# Mutating a nanobody against an allophanate hydrolase-related protein

The target is an allophanate hydrolase-related protein from Propionibacteriaceae, possibly a single domain of it: MGETSPDVEVAVVGAHLSGMPLNHQLVEAEASLVVRSHTAPRYRLFDLGLEPARPGLVRDVANGTVIEVEVWALSEAAFGRFVNLLASPLAMGHIELTDGRWVNGFVCEPYALGSATDISSCGGWRRYVSQGAVHK

The starting binder is a nanobody: QVQLQESGGGLVQAGGSLRLSCAASGSTVSDNLVTWYRQAPGKQREWVATMLPSGGTLYASSVEGRFTLSRDNAKNTVYLQMNSLKPEDTAVYYCNLHIGTYSYWGQGTQVTVSS

Co-folded model of the target and the binder:
């Protein structure tokens, strides 16, 4: 019978993806990649026009699509510290994944969407960035 | 404290069957999501199947029609019946119990499908 402390899991969609500029915040928190996954088909992704470049993820049941995510695991203490690195318009919410789980993840406050570009058709931030739309 | 124990892995010929078990203690399988993942050497971990608290089931397209989830609430155990096994099903299979935003993993059980 194995006994372990639980991990807290967080779904990331943009600058924290492996290979992206803010991934180091997860690595420094000693987080580990659990799985590469996707949201349920109820999400939209926006380029927020921020520096460093970051997307905003919003739930949209009627008009949403599937967005690429990575799920990372970390201790409760590391998660708390990681959350303190977030700045508006990003907030911690819960994201529905294609595997049926709801996990912690970054969502976007509505005030930032008015000037944002809808990039949902790209299927994810990695693909969007690879098309040369933003500096890596 | 929540604990998970996978069992039922082994060596089987292509076309054969195995039944994996995920027995839980410290929490109830029928109240929570129970999810199976697998990881083959050199590959990323991938989702296999999910048992919902309602008893509803979700399957990855690669296993749909071949794998079946069931649950025995009296034994606090979720089963993964794997039929028509293929060499590409070879992997360590992990059970996951998701409570709120916490994730609990078992140790894994090896499944090897020979051609």

The site is mostly strand, spanning target D7–E9, L33–R36, H94 and G100–N104, with loop residues such as P6 and D99 and the helical E76. The nanobody meets it mainly through CDR3 and framework side chains. Numbering is sequential along each chain, not an antibody scheme.

All structures and outcomes here are computed, not measured. Each variant is built on and compared with the template, the best design so far. Mutations always refer to the binder.

## Y104S

Y104S is computed to be strongly unfavorable. In CDR3, Y104 rests against target P6, and with serine the model finds no reliable binding pose. Aromatic rings stack well on proline, and serine is probably too small to supply that surface.

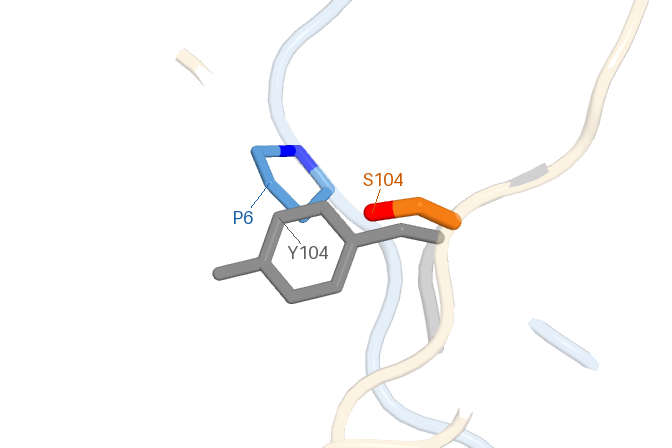
Y104S beside target P6, with the old side chain in gray, the new one in orange and target residues in blue. These views use one predicted model apiece and draw its polar contacts as dashes; the text counts only contacts that most of the models share.

## L33T, T101H and Y102W

Predicted affinity is much higher with L33T, T101H and Y102W. In CDR3, T101 only grazed the target, whereas histidine lies against target H94 and hydrogen-bonds to it and to the backbone of target W102. Tryptophan at binder position 102 keeps the tyrosine's contact with target P6 and E76, though not its V8 contact or E76 hydrogen bond.

In CDR1, T33 largely withdraws from target R101, and framework W105 loses its bond to target E9. The histidine's new contacts plausibly help, but no mutation is isolated. This variant becomes the template.

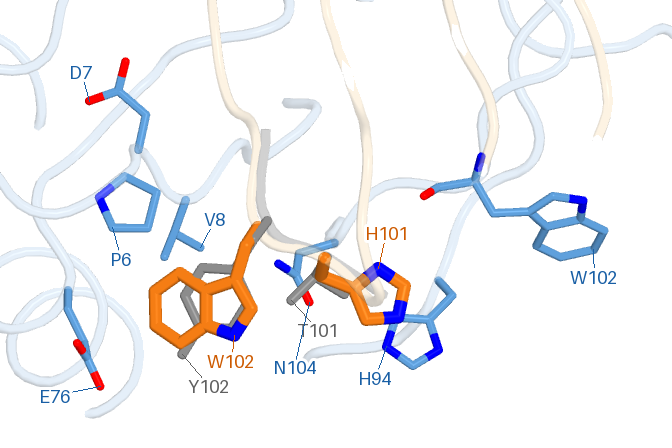
T101H and Y102W with target P6, E76, H94 and W102.

## H98Q

The modelled interface improves with H98Q. This CDR3 glutamine keeps the histidine's hydrogen bond to the backbone of target W102 but gives up its packing against target R101. Binder W105 regains its bond to target E9. A flexible amide may fit more easily here than a ring, and Q98 is carried forward.

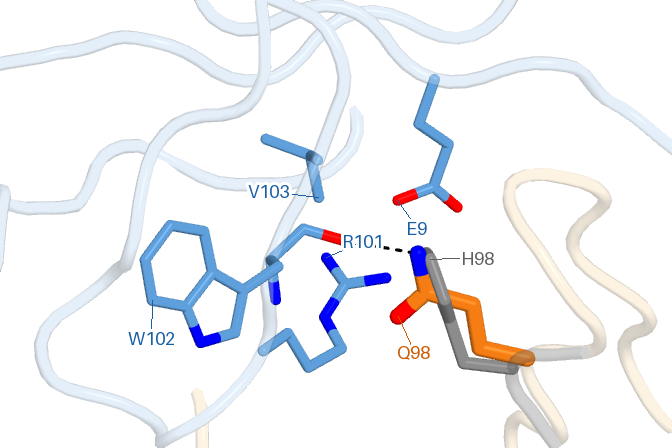
H98Q near target E9, R101 and W102.

## T33D, L58I and S103F

Computed binding goes down sharply with T33D, L58I and S103F, and no credible pose remains. T33 and CDR2's L58 were peripheral. In CDR3, however, S103 paired backbone to backbone with target D7 and hydrogen-bonded to target E9. Phenylalanine cannot make that side-chain bond and may crowd the strand, although the other mutations could contribute.

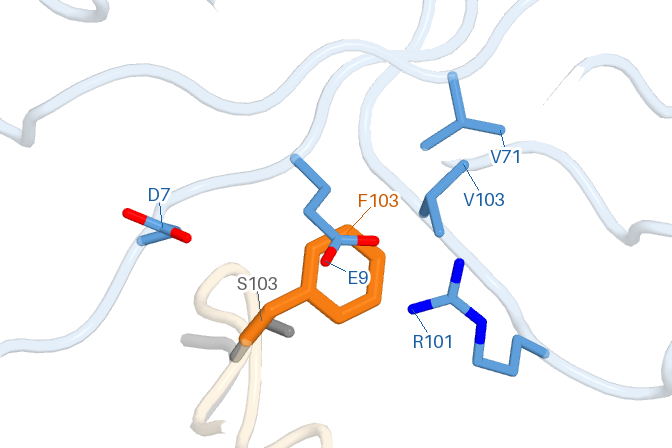
S103F laid onto the template's pose, near target D7, E9 and R101.

## S103G

The S103G variant is expected to be a weaker binder. Glycine preserves the backbone bond to target D7 but loses the packing against D7 and E9 and the hydrogen bond to E9. This suggests that the serine side chain contributes beyond the backbone pairing.

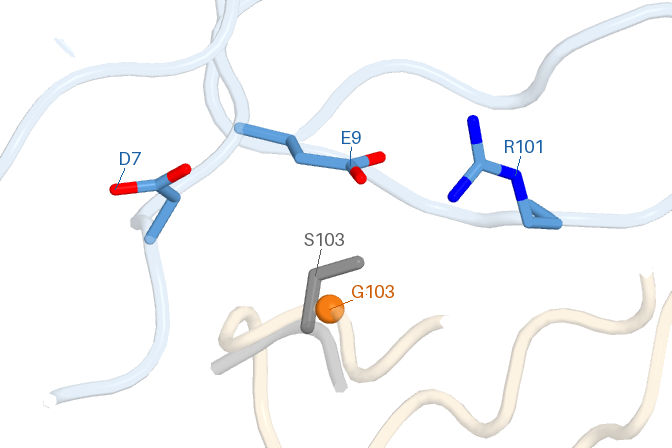
S103G beside target D7 and E9.

## T35I, S103F and Y104S

Together, T35I, S103F and Y104S are computed to be very unfavorable, leaving the pose uncertain. T35 in CDR1 only brushed target R101, but the other mutations remove the hydroxyl that bonded to target E9 and the ring against target P6. Y104S was damaging alone and might be explanation enough.

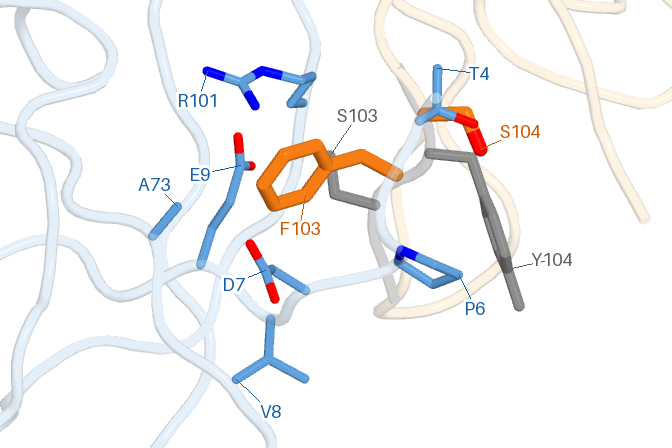
S103F and Y104S with target P6, D7 and E9.

## S103D

With S103D, predicted affinity is far lower, and the model cannot place the binder reliably. Serine sat against target D7 and E9, both acidic. Aspartate brings another negative charge and no hydrogen-bond donor in its side chain, so repulsion is a likely cause.

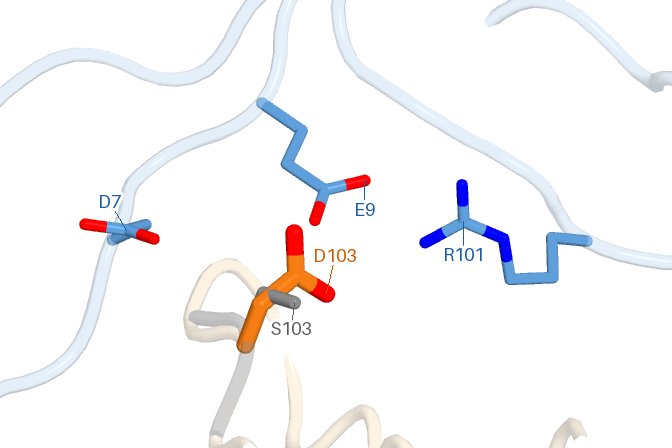
S103D laid onto the template's pose, beside target D7 and E9.

## T50V, S103L and Y104L

The modelled interface deteriorates severely under T50V, S103L and Y104L, with no dependable pose. Valine removes the CDR2 hydroxyl that bonded to the backbone of target D99. The leucines replace the polar partner of target E9 and the ring on target P6. Any of these losses could matter.

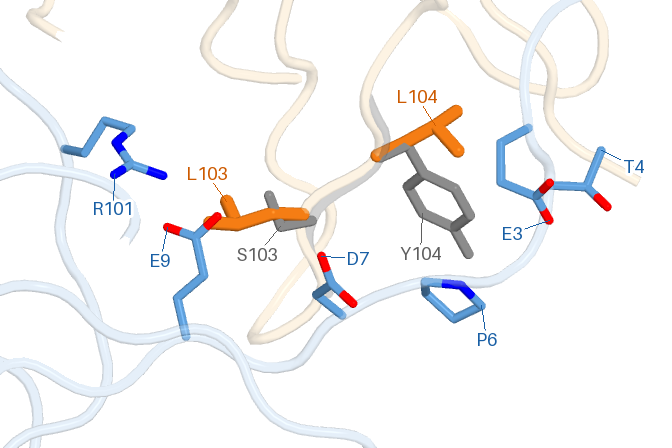
S103L and Y104L laid onto the template's pose, near target P6, D7 and E9.

## G100R and H101M

Computed binding goes up with G100R and H101M. In the current template, H101 lies against target H94, V103 and N104, without its earlier hydrogen bonds. Methionine keeps those neighbors and also reaches target W102, as a long, flexible, nonpolar chain can.

Binder Q98 gains a hydrogen bond to target R101, while framework Q44 loses contact with target R36. Neither glycine nor arginine at binder position 100 touches the target steadily, so methionine offers the clearer explanation, though it is not isolated. Both mutations enter the template.

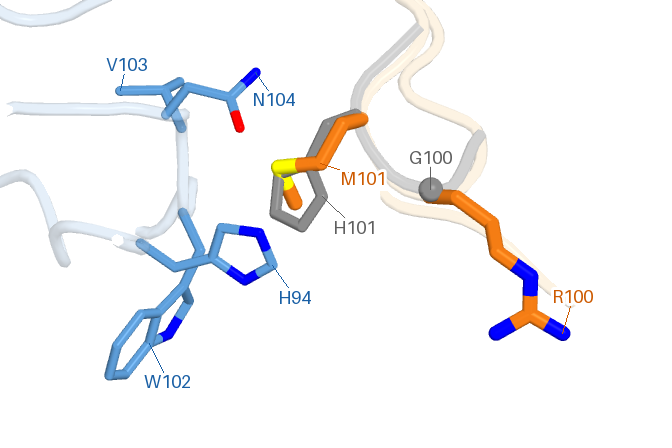
H101M and G100R with target H94, W102, V103 and N104.

## M101T and W102Y

Restoring the starting residues through M101T and W102Y is computed to be unfavorable. Threonine retains only target N104 from the patch that methionine covered, and binder Q98 loses its bond to target R101. Tyrosine, like the template's tryptophan, contacts target P6 and bonds to E76, and it adds V8. Binder Q44 regains target R36. The reduced coverage at position 101 seems the likelier cost.

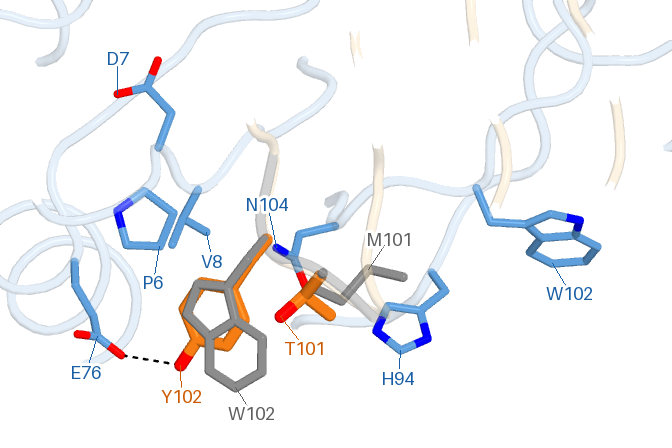
M101T and W102Y with target P6, E76, H94 and N104.

## L52W and Y104L

Predicted affinity is lower for L52W with Y104L. In CDR2, tryptophan turns a glancing contact with target G100 into packing and a hydrogen bond to its backbone, while L104 still touches target P6. Elsewhere, binder Q98 loses its bond to target R101, M101 leaves target W102, and S103 no longer nestles against target D7. New contacts at one spot may be outweighed by loosening along CDR3.

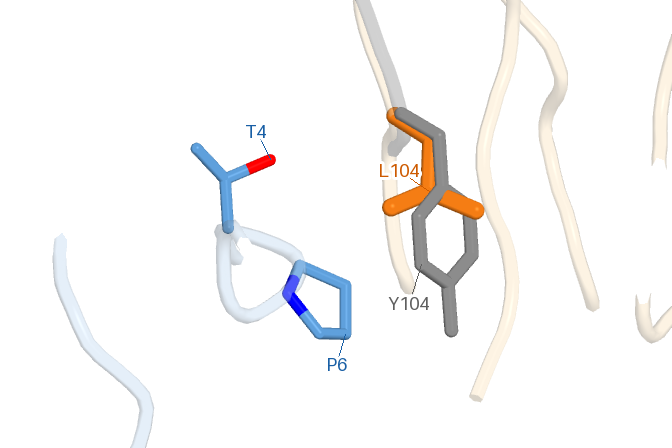
Y104L near target T4 and P6.

## L52Y, L58F and S103Y

The combination L52Y, L58F and S103Y is expected to be a much weaker binder and yields no trustworthy pose. Both leucines only skimmed the target around G100. Tyrosine at 103 has a hydroxyl, but probably holds it too far out to replace serine's bond to target E9. The CDR2 rings may share the blame.

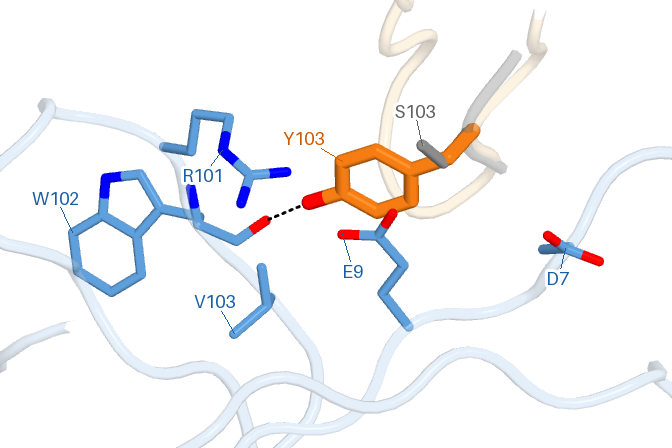
S103Y near target D7, E9 and R101.

## Y104F

Y104F leaves computed binding essentially unchanged. Phenylalanine rests on target P6 as tyrosine did, and binder Q44 picks up a bond to target R36. The ring, rather than its hydroxyl, appears to be what matters. The template keeps Y104.

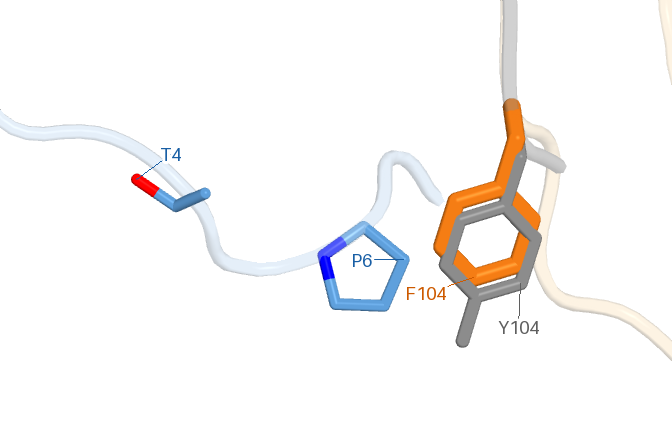
Y104F near target T4 and P6.

## Q98T

The modelled interface deteriorates with Q98T. Glutamine hydrogen-bonded to target R101 and the backbone of target W102, whereas threonine merely grazes R101. It is polar too, but presumably too short to reach these partners.

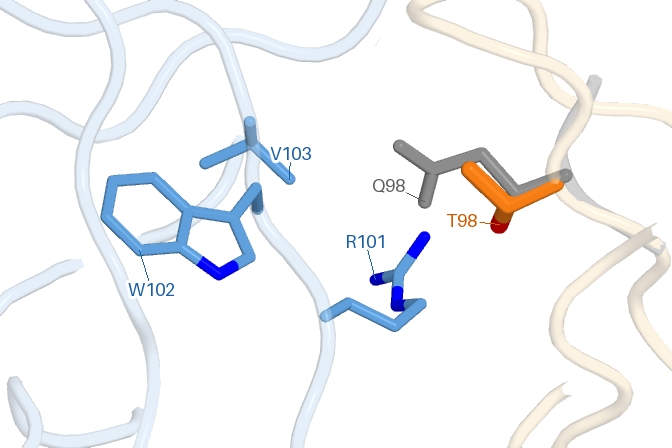
Q98T beside target R101 and W102.

## T35Y, L58D and Y104A

For T35Y, L58D and Y104A, computed binding goes down steeply, and no convincing pose emerges. Alanine removes the ring from target P6, echoing Y104S. The other mutations put bulk near target R101 and a negative charge near target D99, where contact had been faint. Their separate effects are unknown.

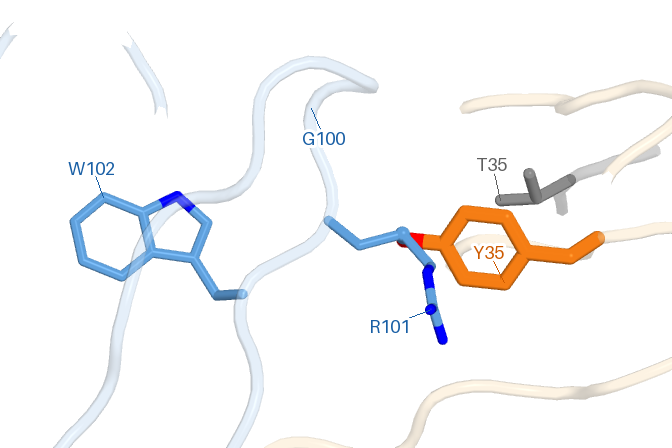
T35Y near target G100, R101 and W102.

## L58I

Predicted affinity is about the same with L58I alone. Either side chain only skims target D99 and G100, consistent with a peripheral position. Binder Q44 regains target R36 without evident benefit, and the template keeps L58.

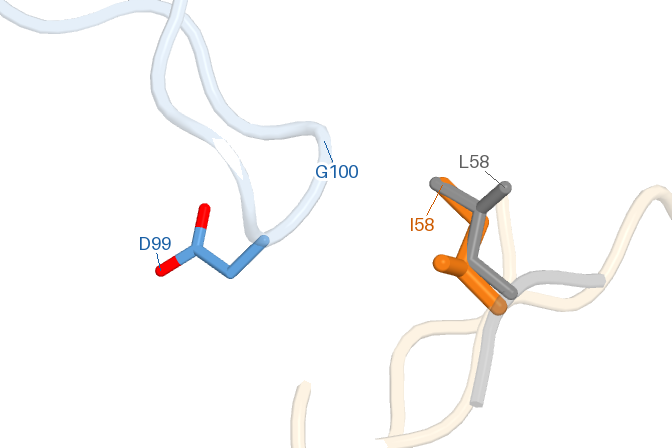
L58I near target D99 and G100.

## N96F and S103L

N96F with S103L is computed to be highly unfavorable, and the binder has no reliable placement. N96, at the base of CDR3, lightly touched target E9 and R101. Both mutations put larger, nonpolar groups beside these charges, and leucine cannot replace serine's bond to E9. Either could be disruptive.

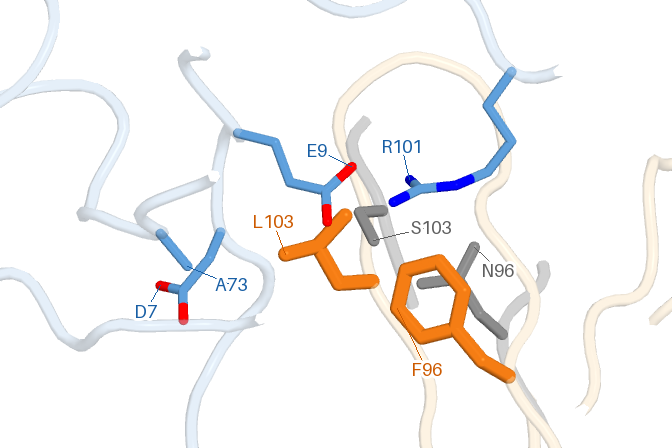
S103L and N96F near target D7, E9 and R101.

## T33P

T33P is computed to be roughly neutral. Proline, like threonine, makes only faint contact with target R101, which may explain the tolerance. Binder W105 loses its bond to target E9 at no clear cost. The template keeps T33.

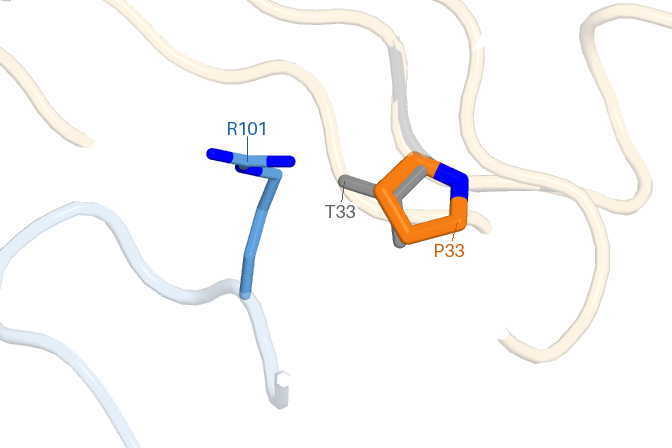
T33P near target R101.

## What this target wants from a binder

The best design carries L33T, H98Q, G100R, T101M and Y102W relative to the start. Its predicted affinity is much higher, and its interface is modelled with confidence.

Final sequence: QVQLQESGGGLVQAGGSLRLSCAASGSTVSDNTVTWYRQAPGKQREWVATMLPSGGTLYASSVEGRFTLSRDNAKNTVYLQMNSLKPEDTAVYYCNLQIRMWSYWGQGTQVTVSS

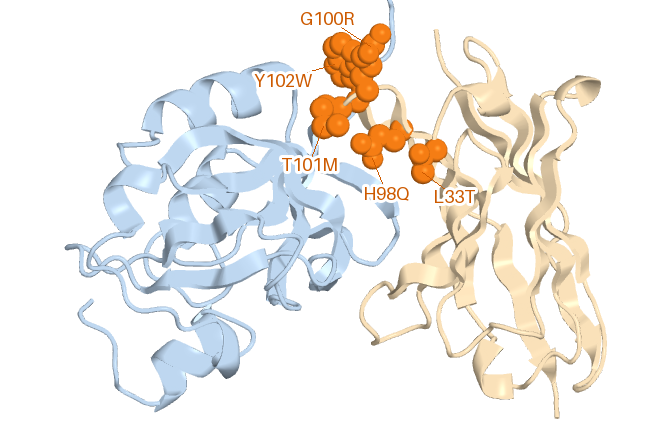
The final complex, with the target in pale blue, the binder in pale orange and side chains that differ from the start as orange spheres.

The predictions favor an interface carried by CDR3. Position 98 suits a long polar side chain, with glutamine reaching target R101 and the backbone of target W102. At 101, methionine covers target H94 and W102–N104, and at 102, tryptophan spans target P6 and E76, though neither was tested alone. Position 103 favors serine, a small donor for target E9 whose backbone pairs with target D7. Position 104 favors tyrosine or phenylalanine against target P6.

Around this core, binder Y37, W47 and T50 engage target D99, with Y37 also bonding to R101, and binder W105 meets target E9 and V34. Positions 33 and 58 tolerate at least some substitutions.

The predictions argue against shortening the side chain at 98, losing the ring at 104, and placing glycine or a negative charge at 103. Bulky residues at 103 also appear risky, although they were only tried alongside other mutations.